Mutating a minibinder against a type VI secretion system protein

The target was a type VI secretion system protein from Rhodospirillales.

Target sequence: MPLRRSYAALALALLLGACADKPAAWLNTVSFDVALAANDSTPVAIDVVSIRDKALVGQLLTLSAADWFAKREQYRRDHPSTLDIASWELVPGQKLKAQLPSDREAAWAILVYANYAASGPHRLRVPDTRTLSLTVGDKDVELAP

Starting binder sequence: MKAEEIKKDFPKEYEKLEKIFKKNGKDPDSLKKFLEKGNVDLDQESSKELAKAWRELYEKKKQ

Folding the sequences together gives this model.
């Protein structure tokens, strides 16, 4: 029955394609540890942006933090149901642990923008984790263990 | 940073920081500990208030 083997191969190919195309990013908790000399001893604004429209991921990954903070109000107006923006302003030396809403759906990507005065992109893509720890260093933000 | 130095040189600005800490239920020595060792847990709105007061302090420190 050679036709049965052909259907099996086609069905397997369809299953592999379906599994590759879904949002899978989840984040429940963010911890911040701000260095004593961060940002020339001035506060750092930080946005955690959850992206629920696949088409926006590539666009937002081209923005520096400076670009994002300059444009974020327009992005918020243009994408009110597909961007979730959580914002903090943290002083040097501060430590903070924050909970994000637990009933949100998975995102296509979650990005961190840290508004440093120093040049550089100051952007991170959050890895697959429910608990994120960030070191807000002197001149840039980094993932912490 | 040396808390006693700030309190002596910038007493009004230090008082603003103390008020923010007191409003958040922090004990009397918490601001000193924060200025020297950095550890405080404030909610999002209080962190914004602290950031504003911090900028005022640092602008005066620059002369």

All structures and binding effects described here were computed rather than measured, and may be mistaken.

1. The double mutation L42→K/A51→L was predicted to be strongly deleterious and was dropped. The binder's L42, in a loop, had grazed target Q94 and L96, while A51 on helix 4 sat against target P43 and E89. The variant could not be placed reliably on the target. Leucine may have been too large for alanine's space, but the new charge in the loop could also have been responsible.

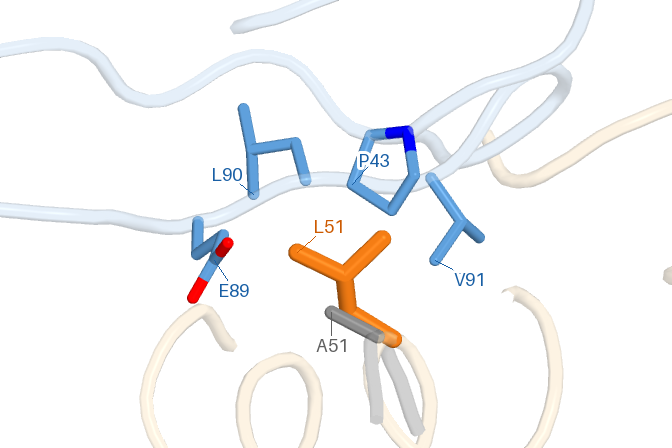
A51→L laid onto the earlier design's pose near target P43, E89, L90 and V91, with the old side chain gray, the new one orange and target residues blue. Each close-up shows one of several predicted models, with close polar atoms joined by dashes; some don't hold up in repeat predictions, and the text doesn't count them.

2. Y58→S, on the binder's helix 4, was predicted to be neutral. The tyrosine had only brushed target S41, and serine made no lasting contact, so the ring was probably contributing little. The starting sequence remained the best design so far.

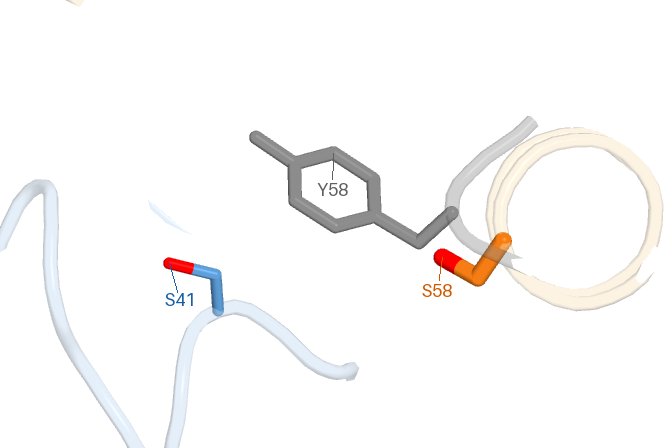
Y58→S beside target S41.

3. With L42→I, the binder was predicted to bind much more tightly. Where leucine had made glancing contact, isoleucine lay against target Q94, and its backbone hydrogen-bonded to Q94 and to the main chain of K95. Binder S47 also gained a hydrogen bond to the backbone of target E89. Beta-branched residues favor extended conformations, which may have helped align the loop with the target strand. The mutation was kept.

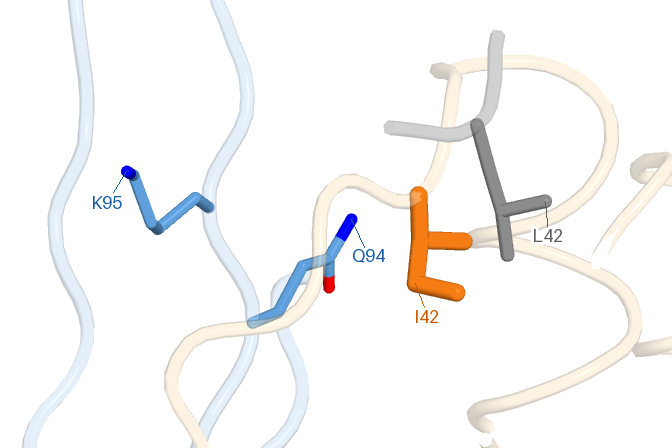
L42→I with target Q94 and K95.

4. A51→R was predicted to weaken binding greatly, and alanine stayed. Its methyl group had fitted against target P43 and E89, whereas arginine left no dependable model of the complex. A salt bridge to E89 might have seemed possible, but the likelier reading was that this part of the helix lay too close to the target to admit a long side chain.

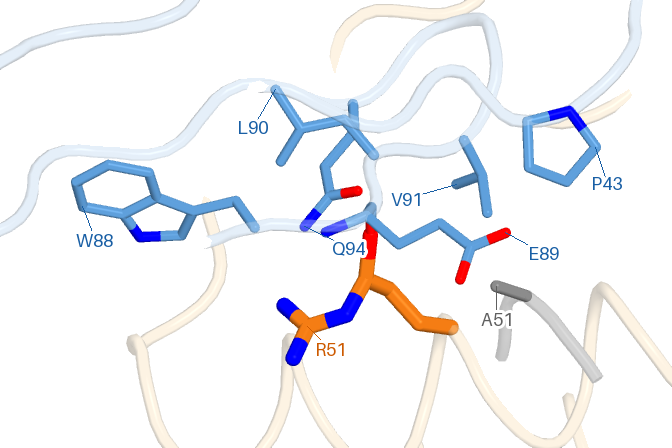
A51→R among target P43, W88, E89, L90, V91 and Q94.

5. The helix 4 variant S47→Q was predicted to bind more weakly and was set aside. Like serine, glutamine hydrogen-bonded to target Q94 and the E89 backbone, and it added packing against target E89 and L90. However, binder I42 lost its backbone hydrogen bond to Q94. The longer side chain may have made its extra contacts at the expense of the loop's fit.

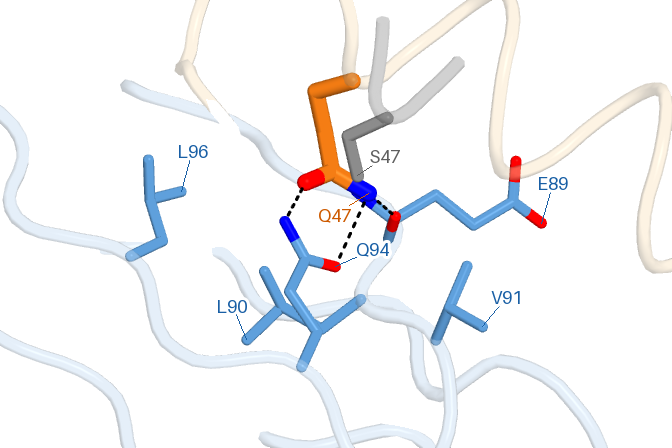
S47→Q with target E89, L90, V91, Q94 and L96.

6. Q44→F/S47→R was predicted to be highly deleterious, leaving the best design so far unchanged. Binder Q44, on helix 4, had rested against target W88 and hydrogen-bonded to it and to the S87 backbone, while S47 bridged target E89 and Q94. No convincing binding arrangement emerged for the variant. Lost hydrogen bonds and crowding were both plausible, and the two mutations could not be judged separately.

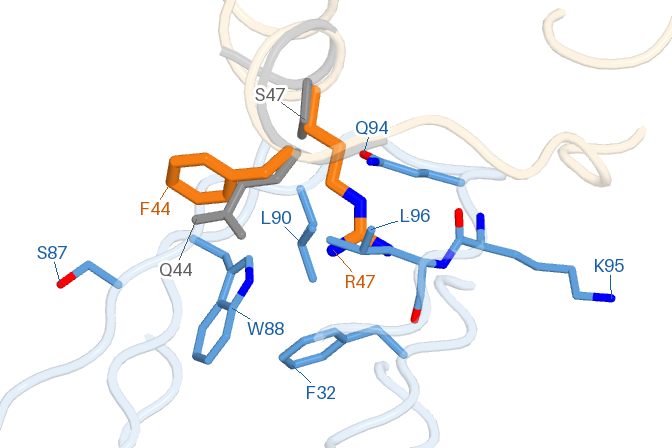
Q44→F/S47→R laid onto the earlier design's pose, with target residues including S87, W88, L90 and Q94.

7. Q44→E was predicted to be beneficial and was carried forward. Glutamate kept the hydrogen bond and packing with target W88, gave up the bond to the S87 backbone, and added contact with target L96. It is nearly the same shape as glutamine, and its carboxylate may have been a better acceptor for the tryptophan's indole NH.

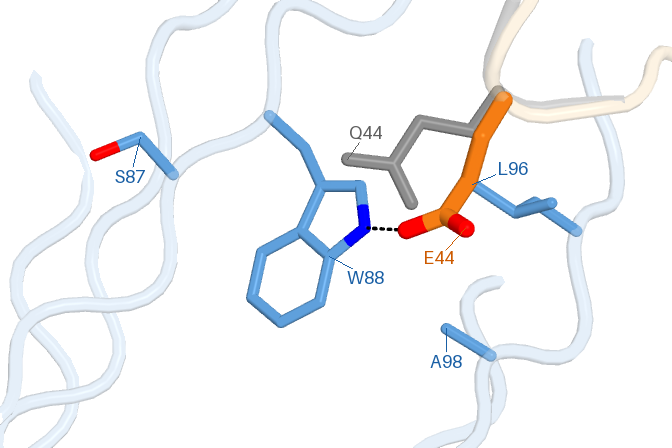
Q44→E with target S87, W88, L96 and A98.

8. Much weaker binding was predicted for G38→Q/W54→L, which was discarded. The binder's loop residue G38 had lain at the fringe of target L36 and G93. W54, on helix 4, had covered target P43, V91 and P92 and hydrogen-bonded to the S41 backbone. The variant's position on the target was uncertain. Leucine offers neither the indole's broad face nor its NH, a likely cost, although replacing glycine could also have strained the loop.

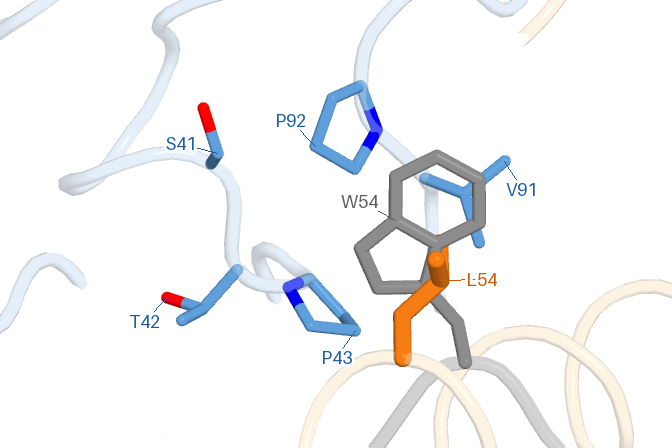
W54→L with target S41, T42, P43, V91 and P92.

9. The triple mutation V40→K/I42→M/Y58→R was predicted to be deleterious and was not kept. Binder Y58 had by now been resting on target T42; arginine formed a salt bridge with target D40 and hydrogen bonds to T42 and the D40 and S41 backbones. In the binder's loop, however, K40 lost valine's main-chain bond to target G93, and M42 only skimmed the strand that isoleucine had held. Binder E44, S47 and A51 also lost contacts. These losses apparently outweighed whatever arginine offered.

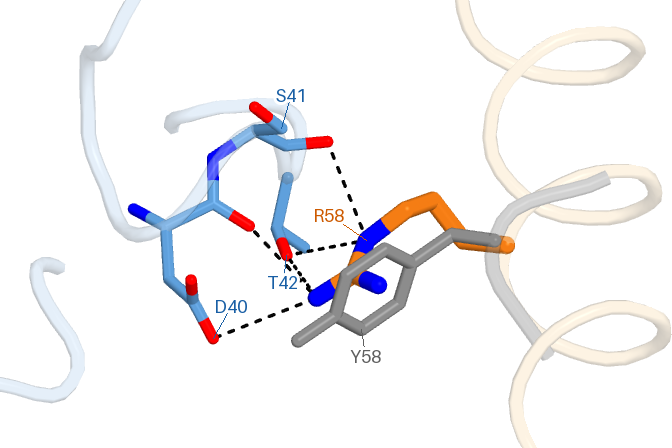
Y58→R with target D40, S41 and T42.

10. The D41→E/Y58→I variant was predicted to bind more tightly and became the best design so far. In the binder's loop, D41 had scarcely reached target K95. Glutamate, a methylene longer, lay along K95 and hydrogen-bonded to the backbone of target K97. I58 made only light contact with target S41 and T42, giving up tyrosine's packing. The contacts pointed to glutamate's reach, though neither mutation was tested alone.

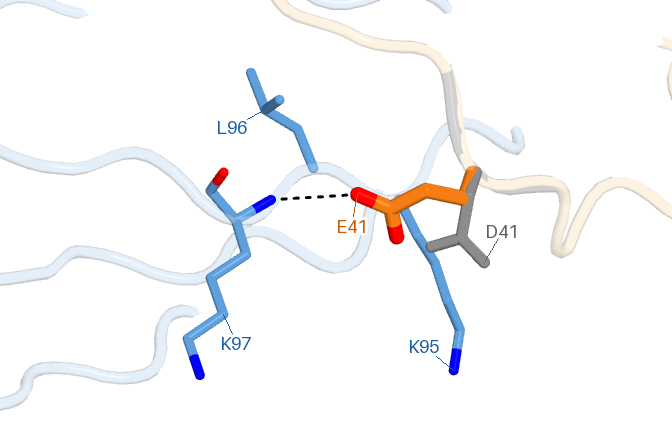
D41→E with target K95, L96 and K97.

11. A51→D/R55→K was predicted to be severely deleterious and was rejected. Both original helix 4 residues had leaned on target P43, with A51 also against target E89 and R55 salt-bridged to it. The variant found no well-defined placement. Aspartate would have put extra bulk and a negative charge beside E89, and lysine might not have reproduced arginine's geometry despite keeping its charge.

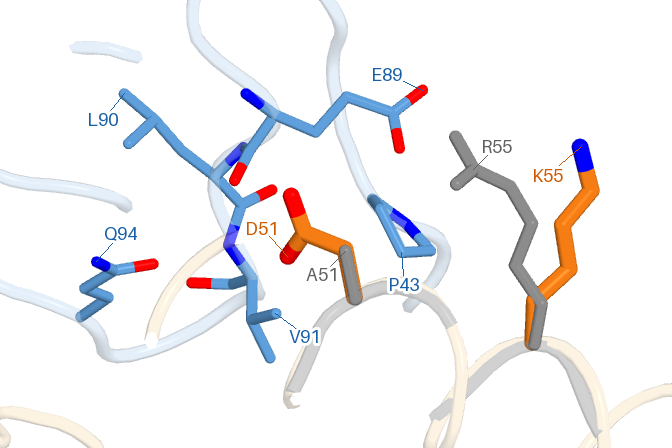
A51→D/R55→K laid onto the earlier design's pose near target P43, E89, L90, V91 and Q94.

12. For E36→D, on the binder's helix 3, the prediction was neutral. Both acids made only marginal contact with target L36, so side-chain length seemed to matter little. Elsewhere, binder I58 settled against target T42 while L50 lost its packing with target V91. The mutation was not adopted in this round.

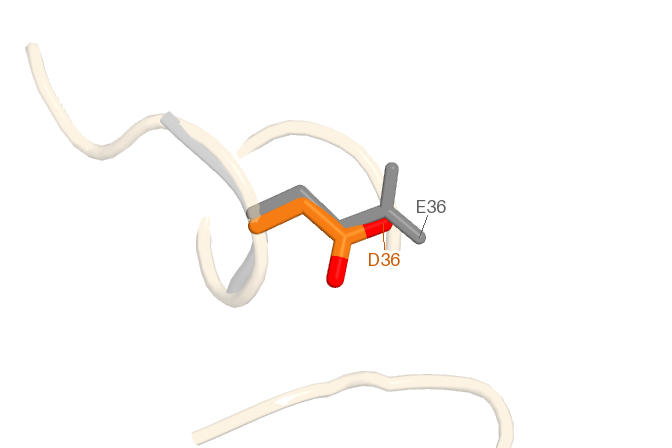
E36→D, with no target residue near enough to be drawn.

13. E36→D/E44→F/L50→P was predicted to bind far more weakly and went no further. Binder D36 had no persistent target contact, F44 met target Q94 instead of bonding to W88, and P50 retained little of leucine's contact with target V91. Binder N39, E41 and I42 all lost interactions with the target strand. Since E36→D alone had been neutral, suspicion fell on the missing W88 hydrogen bond and on proline distorting helix 4.

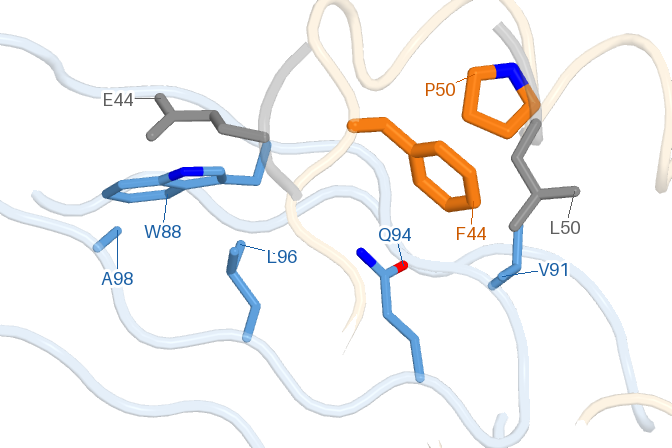
E44→F/L50→P with target W88, V91, Q94, L96 and A98.

14. E36→I/E44→Y/I58→L was predicted to be strongly deleterious, so the best design so far stood. Binder I36 stayed at the margin of target L36, and L58 gained packing against target T42. Y44 still lay against target W88 but lacked glutamate's hydrogen bond. That was the clearest loss, and it fitted the poor showing of both F44 variants, although every aromatic at this position had come with other mutations.

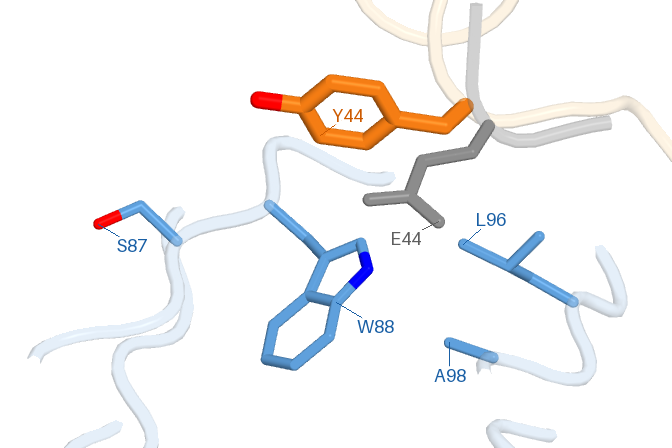
E44→Y with target S87, W88, L96 and A98.

15. The charge reversal K37→E, on the binder's helix 3, was predicted to be neutral and was not retained. Lysine and glutamate alike only grazed target L36, suggesting that the target was largely indifferent to charge at this spot.

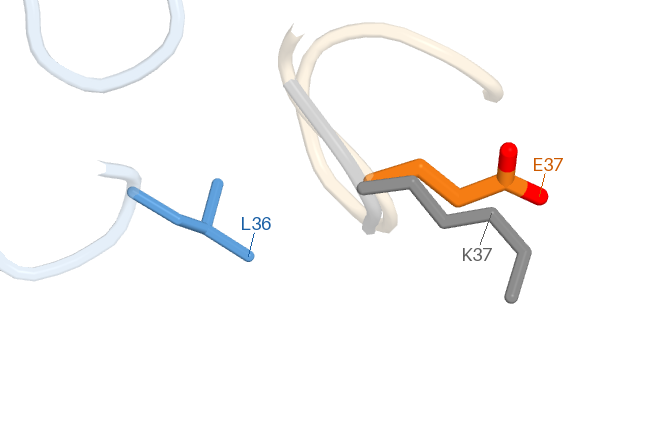
K37→E beside target L36.

16. S30→L/E36→D/V40→L was predicted to be beneficial and was kept. Binder position 30, on helix 3, had no regular target contact before or after, and D36 remained peripheral. L40 preserved the main-chain bond to target K95 but lost the one to G93. Binder R55 gained a hydrogen bond to the target's P43 backbone, while N39 lost its bond to target K95 and L50 its packing with V91. These contacts did not clearly explain the gain; the leucines may have steadied the binder's own fold.

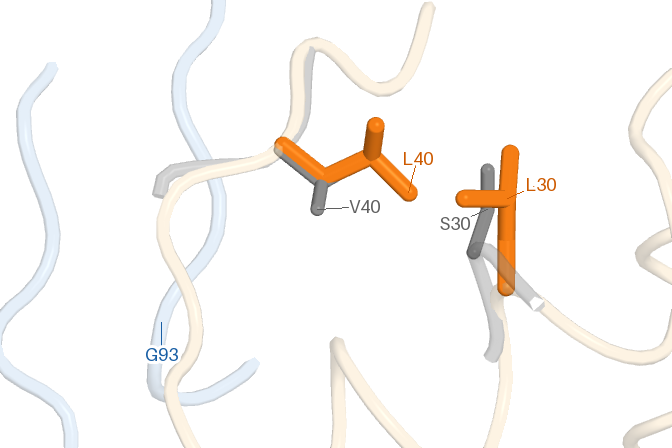
V40→L/S30→L with target G93.

The best design overall came from round 16 and carried S30→L/E36→D/V40→L/D41→E/L42→I/Q44→E/Y58→I. It was predicted to bind much more tightly than the starting binder, through a confidently modelled interface.

Final binder sequence: MKAEEIKKDFPKEYEKLEKIFKKNGKDPDLLKKFLDKGNLEIDEESSKELAKAWRELIEKKKQ

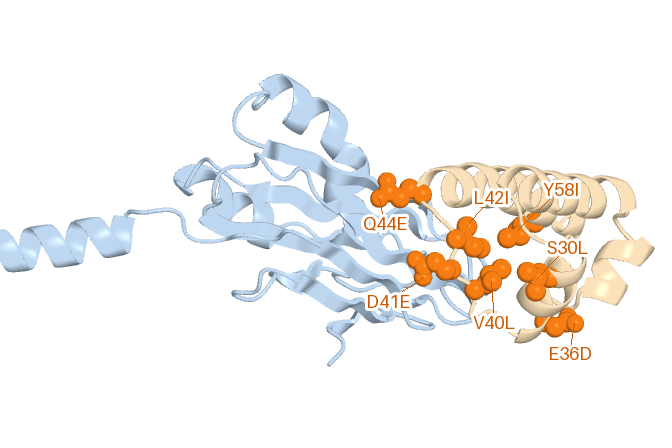
The whole final complex, with the target pale blue, the binder pale orange and side chains that differ from the start as orange spheres.

Taken together, the predictions favored a binder whose loop residues 39 to 42 paired with the target strand around G93 to K95 through main-chain hydrogen bonds. Isoleucine at binder position 42 gave the largest gain from a single mutation, and glutamate at 41 extended the contact to target K97. Binder F34 lay alongside, against target V91, G93 and Q94, and was never varied.

On helix 4, the predictions favored glutamate at 44 to bond with target W88, a small polar serine at 47 between target E89 and Q94, and alanine at 51 against target P43 and E89. They also favored keeping W54 over target P43, V91 and P92, and R55 paired with target E89, though these two were only replaced in combinations. Binder positions 36, 37 and 58 were more tolerant. The clearest changes to avoid were larger side chains at 47 and 51. With less certainty, because they came alongside other mutations, the predictions also argued against lysine or methionine at 42, aromatics at 44 and proline at 50.